Side-chain chemistry at a nanobody interface with FliS

A helical protein surface that mixes hydrocarbon side chains with charged ones poses a chemical problem: a binder must displace water from the nonpolar groups without stranding the charges away from solvent. The target here offered such a surface. It was the flagellar secretion chaperone FliS from Eubacteriales, and the binder was a nanobody.

Target sequence: MNNAFSAYKKQSVTTLTPGEIVVRLYQEAERQLNRASYYIPLKNYEETNKALIKAQDVINALRSCLDMKIPVSKNLDSLYEYFNREIVEANVKKDKAKVDALLPMIAELREAFTEINSMSKEQMEAQEKSAQPAMQEQA

Starting nanobody: EVQLVESGGGLVQPGRSLTLSCAASGFTVNSYIMGWYRQAPGKQRELVAAIADSFTLYADSVKGRFTISRDNAKNSIYLQMNSLRPEDTALYYCAAHQLFTGLSYWGQGTQVTVSS

Modelled complex:
């Protein structure tokens, strides 16, 4: 699973930072998984189900916006499919350990996108310091 | 040629509603993460709402008052803004983001002014 992270990092270093929304989507998935992890031992299965379904909705949103012409997208699509299968199984079995196992994997993705966004921002700022006239750049 | 064209801005009184529209051409809105952003004078541009597939995301400051939606047949997104406040005064931008290219397309913006 680490190859998708590496390929994404290389691909994205040369681009503007579109990734605030992507980072926020990963944060939302983590929030919902943490909610499920909290409610499972309390046997609050209504809140568990709501949280896990919302986490799946976030993963599906990310899948739907992949450009499959880019090779790294195939690796991410497989990873997102794996996440969906594990979320379903965790929900059926009310398995806190399966939910907790997903959290570090999703956090690693969020951190990778966060790092790439920061690098792209620094590159844009360095270019602007050397330039006149300034052009207005979109985010 | 990619274009995003916002419309629907204006001057309104606090507590009233507006609907913003963003018409896209040159790509299909259902294949992108679509967003509404706003920039008040002297402030950084901030995300207001985003839609990807059926999932929606809102800034805390607008949650419960604003609703983003998408009409694939018209290749457009909308922002329904209810219970408007003076702090919602800003230039509102439509944007389209693709997951890996890092490229974003932006409209020119539509002004929303909320004042008594």

Structures and binding changes alike came from a computer model's assessment of each variant's interface, not from measurement. Residues are numbered sequentially along each chain, not by an antibody scheme. Every change was made in the nanobody, whose binding loops are CDR1, CDR2 and CDR3, and each variant was built from and compared with the best design so far.

1. Ser31 to Ile changed a CDR1 residue that grazed target Cys65. Predicted affinity was about the same, and the change was not kept. Isoleucine only brushed target Ser64 and Cys65. In a shifted pose, binder Tyr37 met target Ile21 and binder Gln98 hydrogen-bonded to target Asp67, without evident benefit.

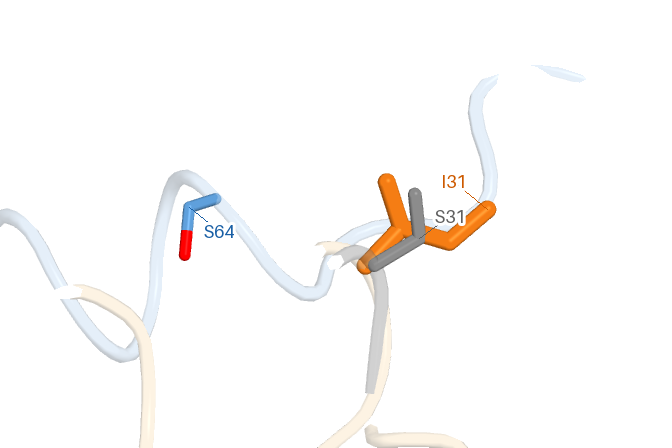
Ser31 to Ile near target Ser64, with the old binder overlaid on the new pose, the old side chain gray, the new one orange and the target blue. In every panel, a dashed line is a polar contact in that particular model; the text goes by what most predictions agree on, which may be fewer bonds.

2. Ala59 to Tyr in CDR2 came with Tyr105 to Asn in CDR3. Ala59 had lightly touched target Arg24, while Tyr105 had no lasting contact. The variant ranked about the same and was set aside. Both positions stayed peripheral, which probably explained the tolerance, although the pose moved and binder Phe100 reached target Phe5 and Tyr8.

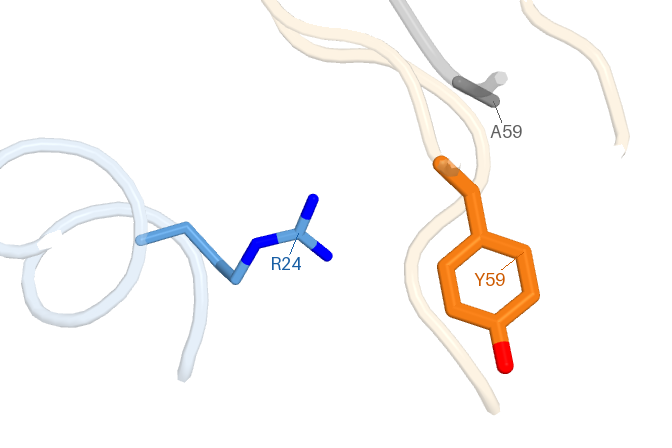
Ala59 to Tyr beside target Arg24.

3. Ser31 to Tyr was paired with Phe55 to Arg in CDR2. Ser31 had grazed target Cys65, and Phe55 had rested against target Leu25, Glu28 and Val58. The predicted effect was negative, and both changes were dropped. No reliable pose emerged. Placing a charge against nonpolar side chains was a plausible cause, but the two changes could not be separated.

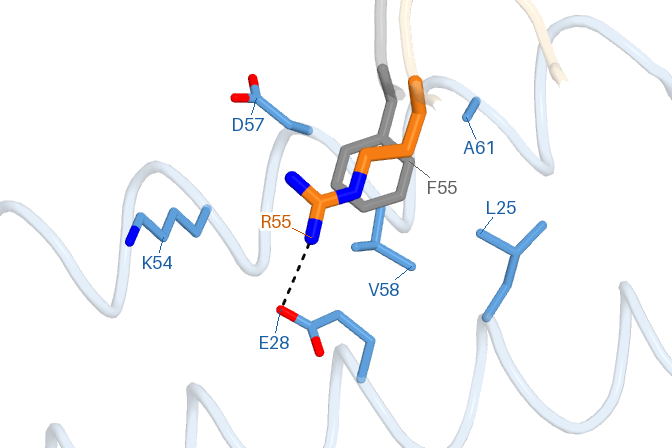
Phe55 to Arg among target Leu25, Glu28, Asp57 and Val58.

4. Ala59 to Gln lengthened the side chain that just reached target Arg24. The predicted effect was neutral, so alanine stayed. The pose shifted and glutamine found no steady partner, suggesting that this position contributed little.

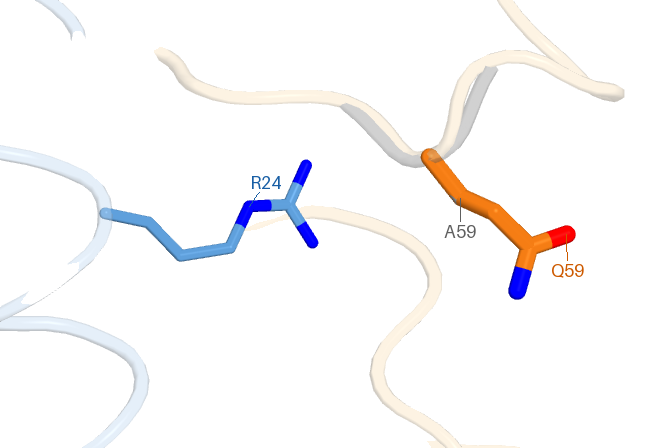
Ala59 to Gln near target Arg24, with the old binder overlaid on the new pose.

5. Asp53 to Glu extended a CDR2 acid lying against target Ala61 and Ser64. Predicted affinity hardly moved, and the change was not carried forward. In an adjusted pose, glutamate kept both contacts and hydrogen-bonded to target Ser64. Such a bond may gain little when it merely replaces bonds to water.

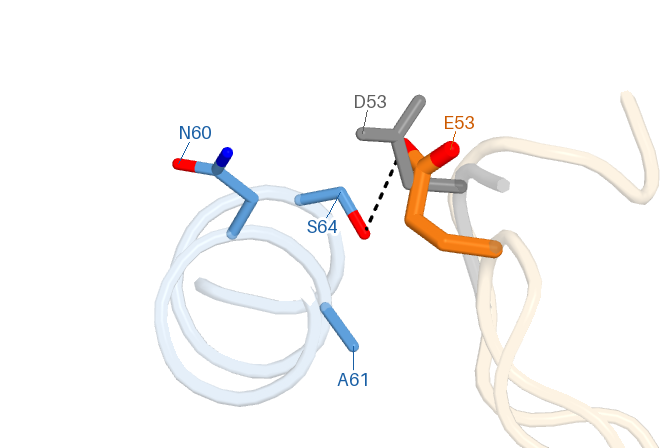
Asp53 to Glu beside target Asn60, Ala61 and Ser64.

6. Thr101 to Val replaced a hydroxyl with a methyl group in CDR3, where threonine had skimmed target Ile70. This variant ranked level with the best design so far and was not kept. Valine lay against target Ser120 in a shifted pose, apparently trading one minor contact for another.

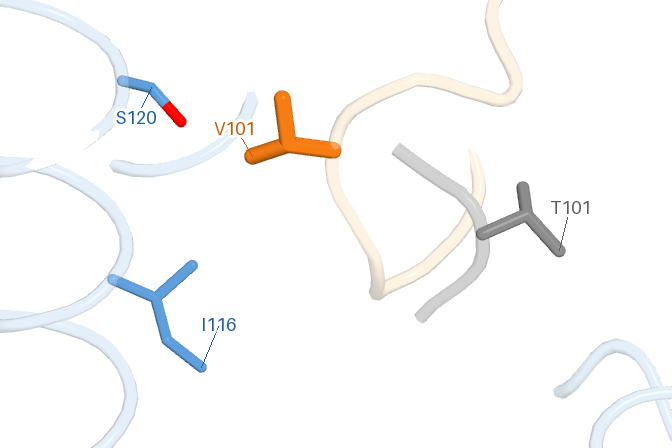
Thr101 to Val near target Ile116 and Ser120, with the old binder overlaid on the new pose.

7. Ile33 to Glu changed a CDR1 side chain nestled against target Ile21 and Cys65. The variant was expected to be a weaker binder and was discarded. It could not be placed with confidence. A carboxylate here would probably have lost its water without finding a compensating charge.

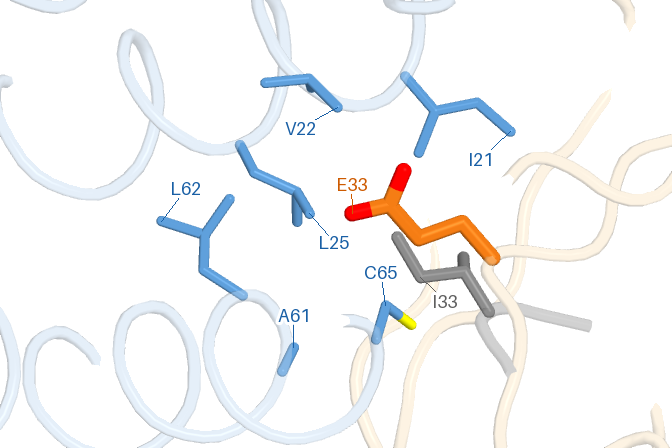
Ile33 to Glu among target Ile21, Val22, Leu25 and Cys65.

8. Ala52 to Phe put a ring at a CDR2 position in faint contact with target Ala61, Ser64 and Cys65. Predicted affinity was lower, so alanine remained. The pose was too uncertain to give contacts, but there may have been too little room beside the target helix.

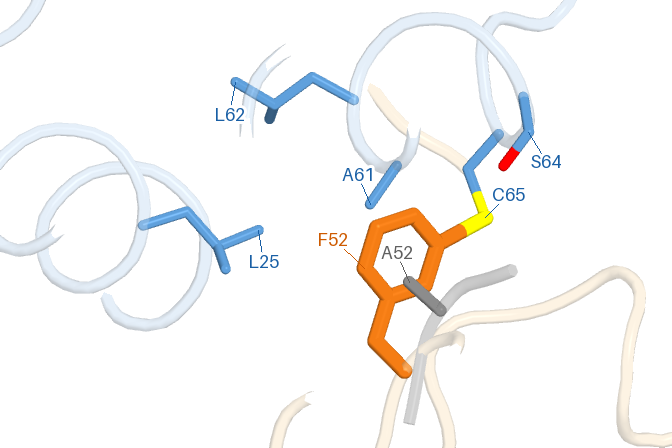
Ala52 to Phe near target Leu25, Ala61, Ser64 and Cys65.

9. Thr101 to Ile placed a larger hydrocarbon where threonine had skimmed target Ile70. The ranking was essentially unchanged, and threonine stayed. Isoleucine just reached target Thr15, while a shift brought binder Leu99 onto target Phe113 and binder Phe100 onto target Ile70. As with valine, extra hydrophobicity at 101 seemed to offer nothing.

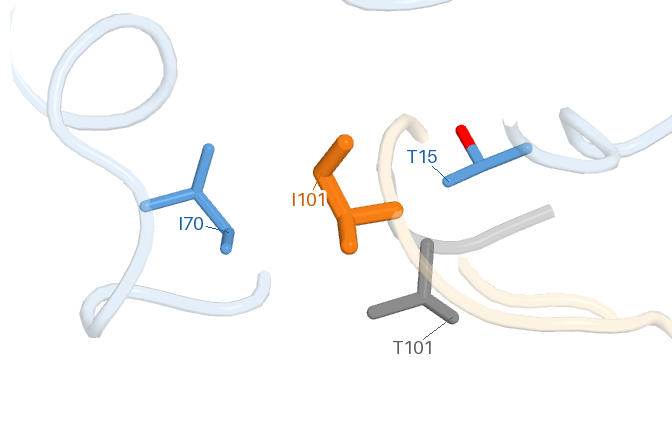
Thr101 to Ile with target Thr15 and Ile70.

10. Ile33 to Trp enlarged the residue resting on target Ile21 and Cys65. The variant was expected to bind about as well and was not adopted. Tryptophan kept those partners and added target Leu25 and Ala61, but the pose moved, and binder Asp53, Leu99 and Phe100 lost target Ala61, Leu66 and Val72, respectively. Gains and losses may have cancelled.

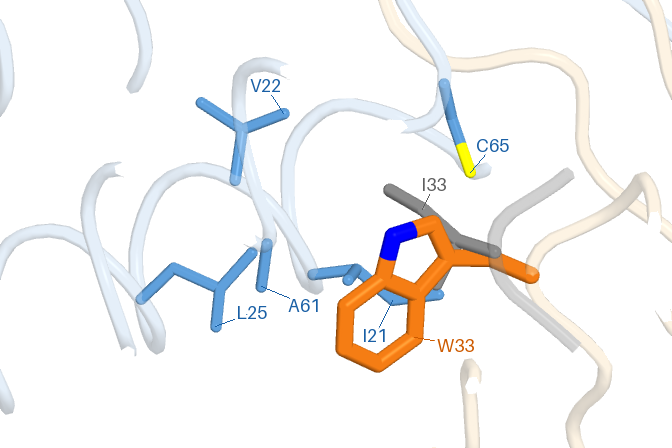
Ile33 to Trp among target Ile21, Leu25, Ala61 and Cys65.

11. Phe100 to Leu changed a CDR3 residue that lay on target Val72 and Leu76. Predicted affinity was higher, and this became the best design so far. Leucine retained both partners and added target Leu66, Ser73 and Phe113, while binder Leu99 reached target Leu62 and Phe113 in the shifted pose. The smaller, branched side chain probably fitted this nonpolar patch better than a flat ring.

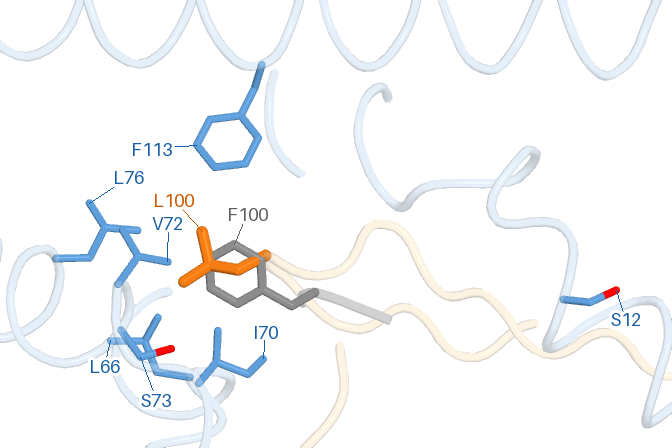
Phe100 to Leu among target Leu66, Val72, Ser73, Leu76 and Phe113.

12. Leu100 to Lys replaced the side chain now contacting target Leu66, Val72, Ser73, Leu76 and Phe113. The variant ranked far worse, so leucine was retained. No dependable pose was found. Burying a charged amine among these mostly nonpolar residues was the likely cost.

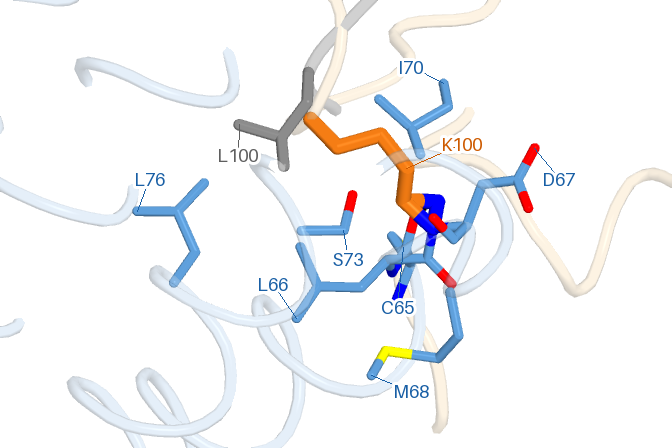
Leu100 to Lys near target Leu66, Asp67, Ser73 and Leu76.

13. Ser31 to Pro was combined with Gly102 to Leu in CDR3. Ser31 had brushed target Ser64 and Cys65, and Gly102 had shared a backbone hydrogen bond with target Thr17. The predicted effect was negligible, and neither change was kept. Proline made the same light contacts, while leucine lost the bond and grazed target Thr15, Ile116 and Ser120. Binder Leu99 gained a backbone bond to target Cys65 and contact with target Tyr80, perhaps in compensation.

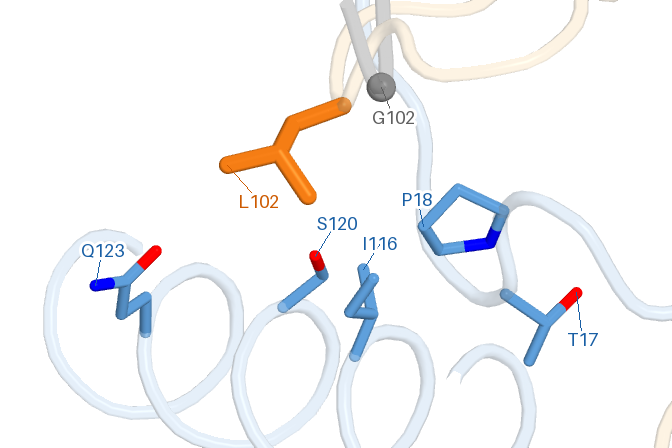
Gly102 to Leu near target Thr17, Pro18, Ile116 and Ser120.

14. Asp53 to Gly and Phe55 to Val shrank two CDR2 residues. Asp53 had lain against target Ala61 and Ser64, and Phe55 against target Leu25, Glu28 and Val58. The variant was expected to be a much stronger binder, and both changes were carried forward. Glycine touched the old partners only lightly, while valine contacted target Leu25, Asp57, Val58 and Ala61. As the pose shifted, binder Leu99 gained target Tyr80 and a backbone bond to target Cys65, though binder His97 lost target Ile21 and binder Leu100 lost target Val72. A slimmer, less acidic loop may have seated better, but neither change could be credited alone.

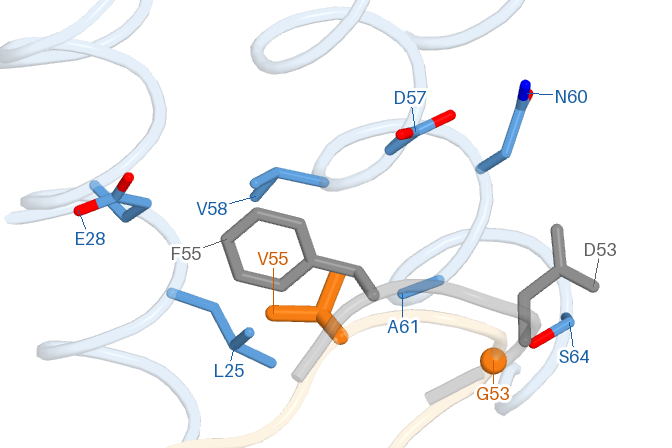
Phe55 to Val and Asp53 to Gly with target Leu25, Asp57, Val58, Ala61 and Ser64.

15. Tyr58 to Leu changed a CDR2 residue whose backbone hydrogen-bonded to target Arg24. Predicted affinity was similar, and tyrosine stayed. Leucine merely grazed that arginine, while binder Leu100 regained target Val72. The bond appeared dispensable in this setting.

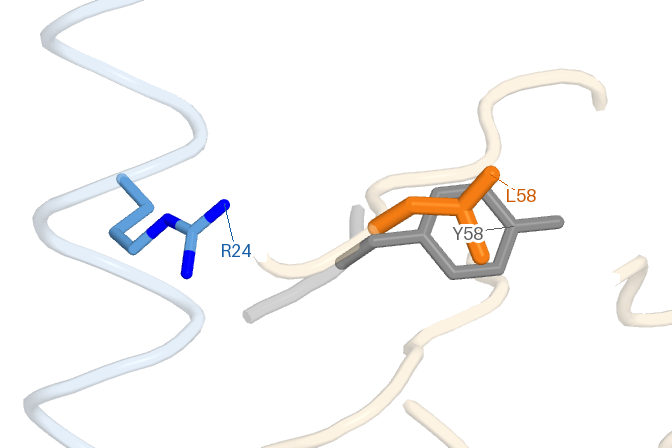
Tyr58 to Leu beside target Arg24.

16. Thr101 to Ser removed a methyl group from a residue now in loose contact with target Leu16, Thr17, Asp67 and Ile70. The predicted effect was positive, and serine was kept. It settled against target Asp67. Since valine and isoleucine had been neutral, albeit in an earlier design, a small polar group without branching may have approached this acid more easily.

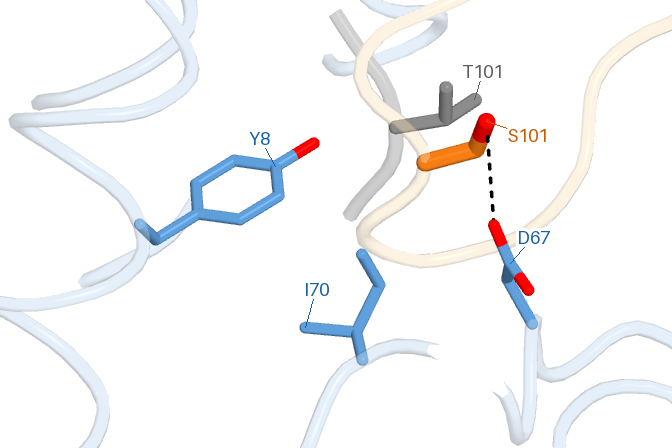
Thr101 to Ser near target Tyr8, Asp67 and Ile70.

17. His97 to Phe exchanged rings at a CDR3 position resting on target Pro18. The variant ranked better and became the best design so far. Phenylalanine covered target Pro18, Ile21 and Val22, while binder Gln98 gained target Leu66 and binder Ser104 gained target Pro18. A nonpolar ring probably suited this hydrocarbon surface better than polar imidazole.

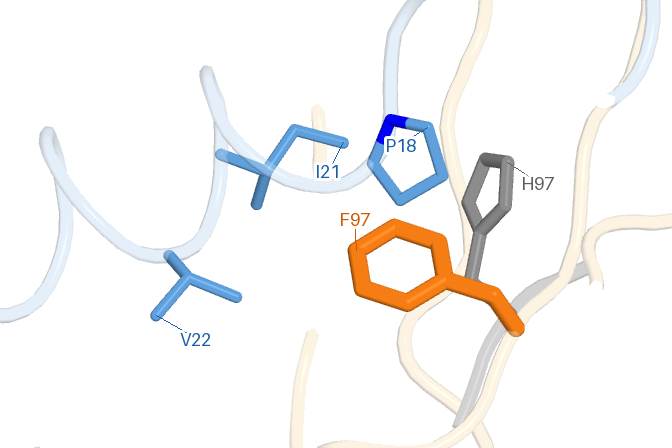
His97 to Phe with target Pro18, Ile21 and Val22.

18. Ala50 to Trp enlarged a CDR2 residue that sat against target Ile21. Predicted affinity was much lower, and the change was rejected. Tryptophan still touched that isoleucine, but the pose moved, and binder Leu47, Val55 and Leu57 lost target Ile21, Ala61 and Leu25, respectively. The indole likely wedged the surfaces apart.

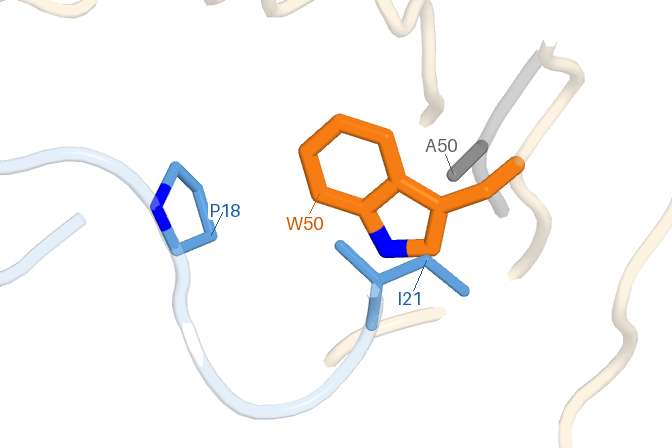
Ala50 to Trp beside target Pro18 and Ile21.

The best design overall was variant 17, which carried Asp53 to Gly, Phe55 to Val, His97 to Phe, Phe100 to Leu and Thr101 to Ser. It ranked far better than the start, and its interface was predicted with confidence.

Final nanobody: EVQLVESGGGLVQPGRSLTLSCAASGFTVNSYIMGWYRQAPGKQRELVAAIAGSVTLYADSVKGRFTISRDNAKNSIYLQMNSLRPEDTALYYCAAFQLLSGLSYWGQGTQVTVSS

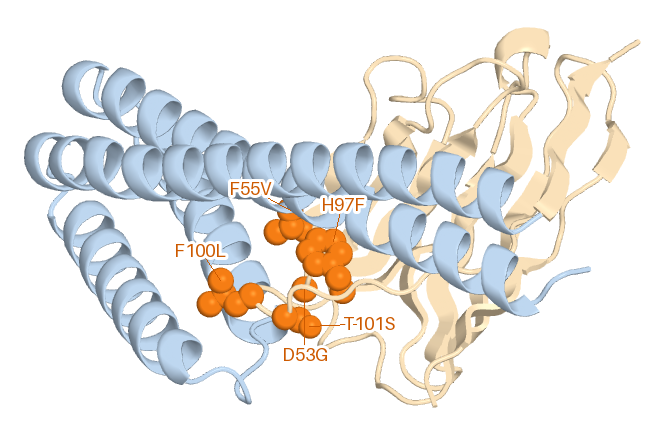
The final complex, with the target pale blue, the binder pale orange and the side chains that differ from the start as orange spheres.

Against this target, the predictions favored well-fitted nonpolar side chains, especially in CDR3. Binder Phe97 supplied a ring for target Pro18, Ile21 and Val22. Binder Leu99 and Leu100 supplied branched hydrocarbons for the patch around target Leu62, Leu66, Leu76, Tyr80 and Phe113, and the backbone of Leu99 bonded to those of target Cys65 and Asp67. A small polar residue was favored at binder position 101, beside that acid.

Elsewhere, binder Ile33, Tyr37, Leu47 and Ala50 surrounded target Ile21, and the compact pairing of binder Gly53 and Val55 suited the helix bearing target Val58 and Ala61. Binder positions 31 and 59 showed little to gain. The predictions argued against charge at binder positions 33 and 100, and possibly 55, and against bulky rings in place of the alanines at 50 and 52.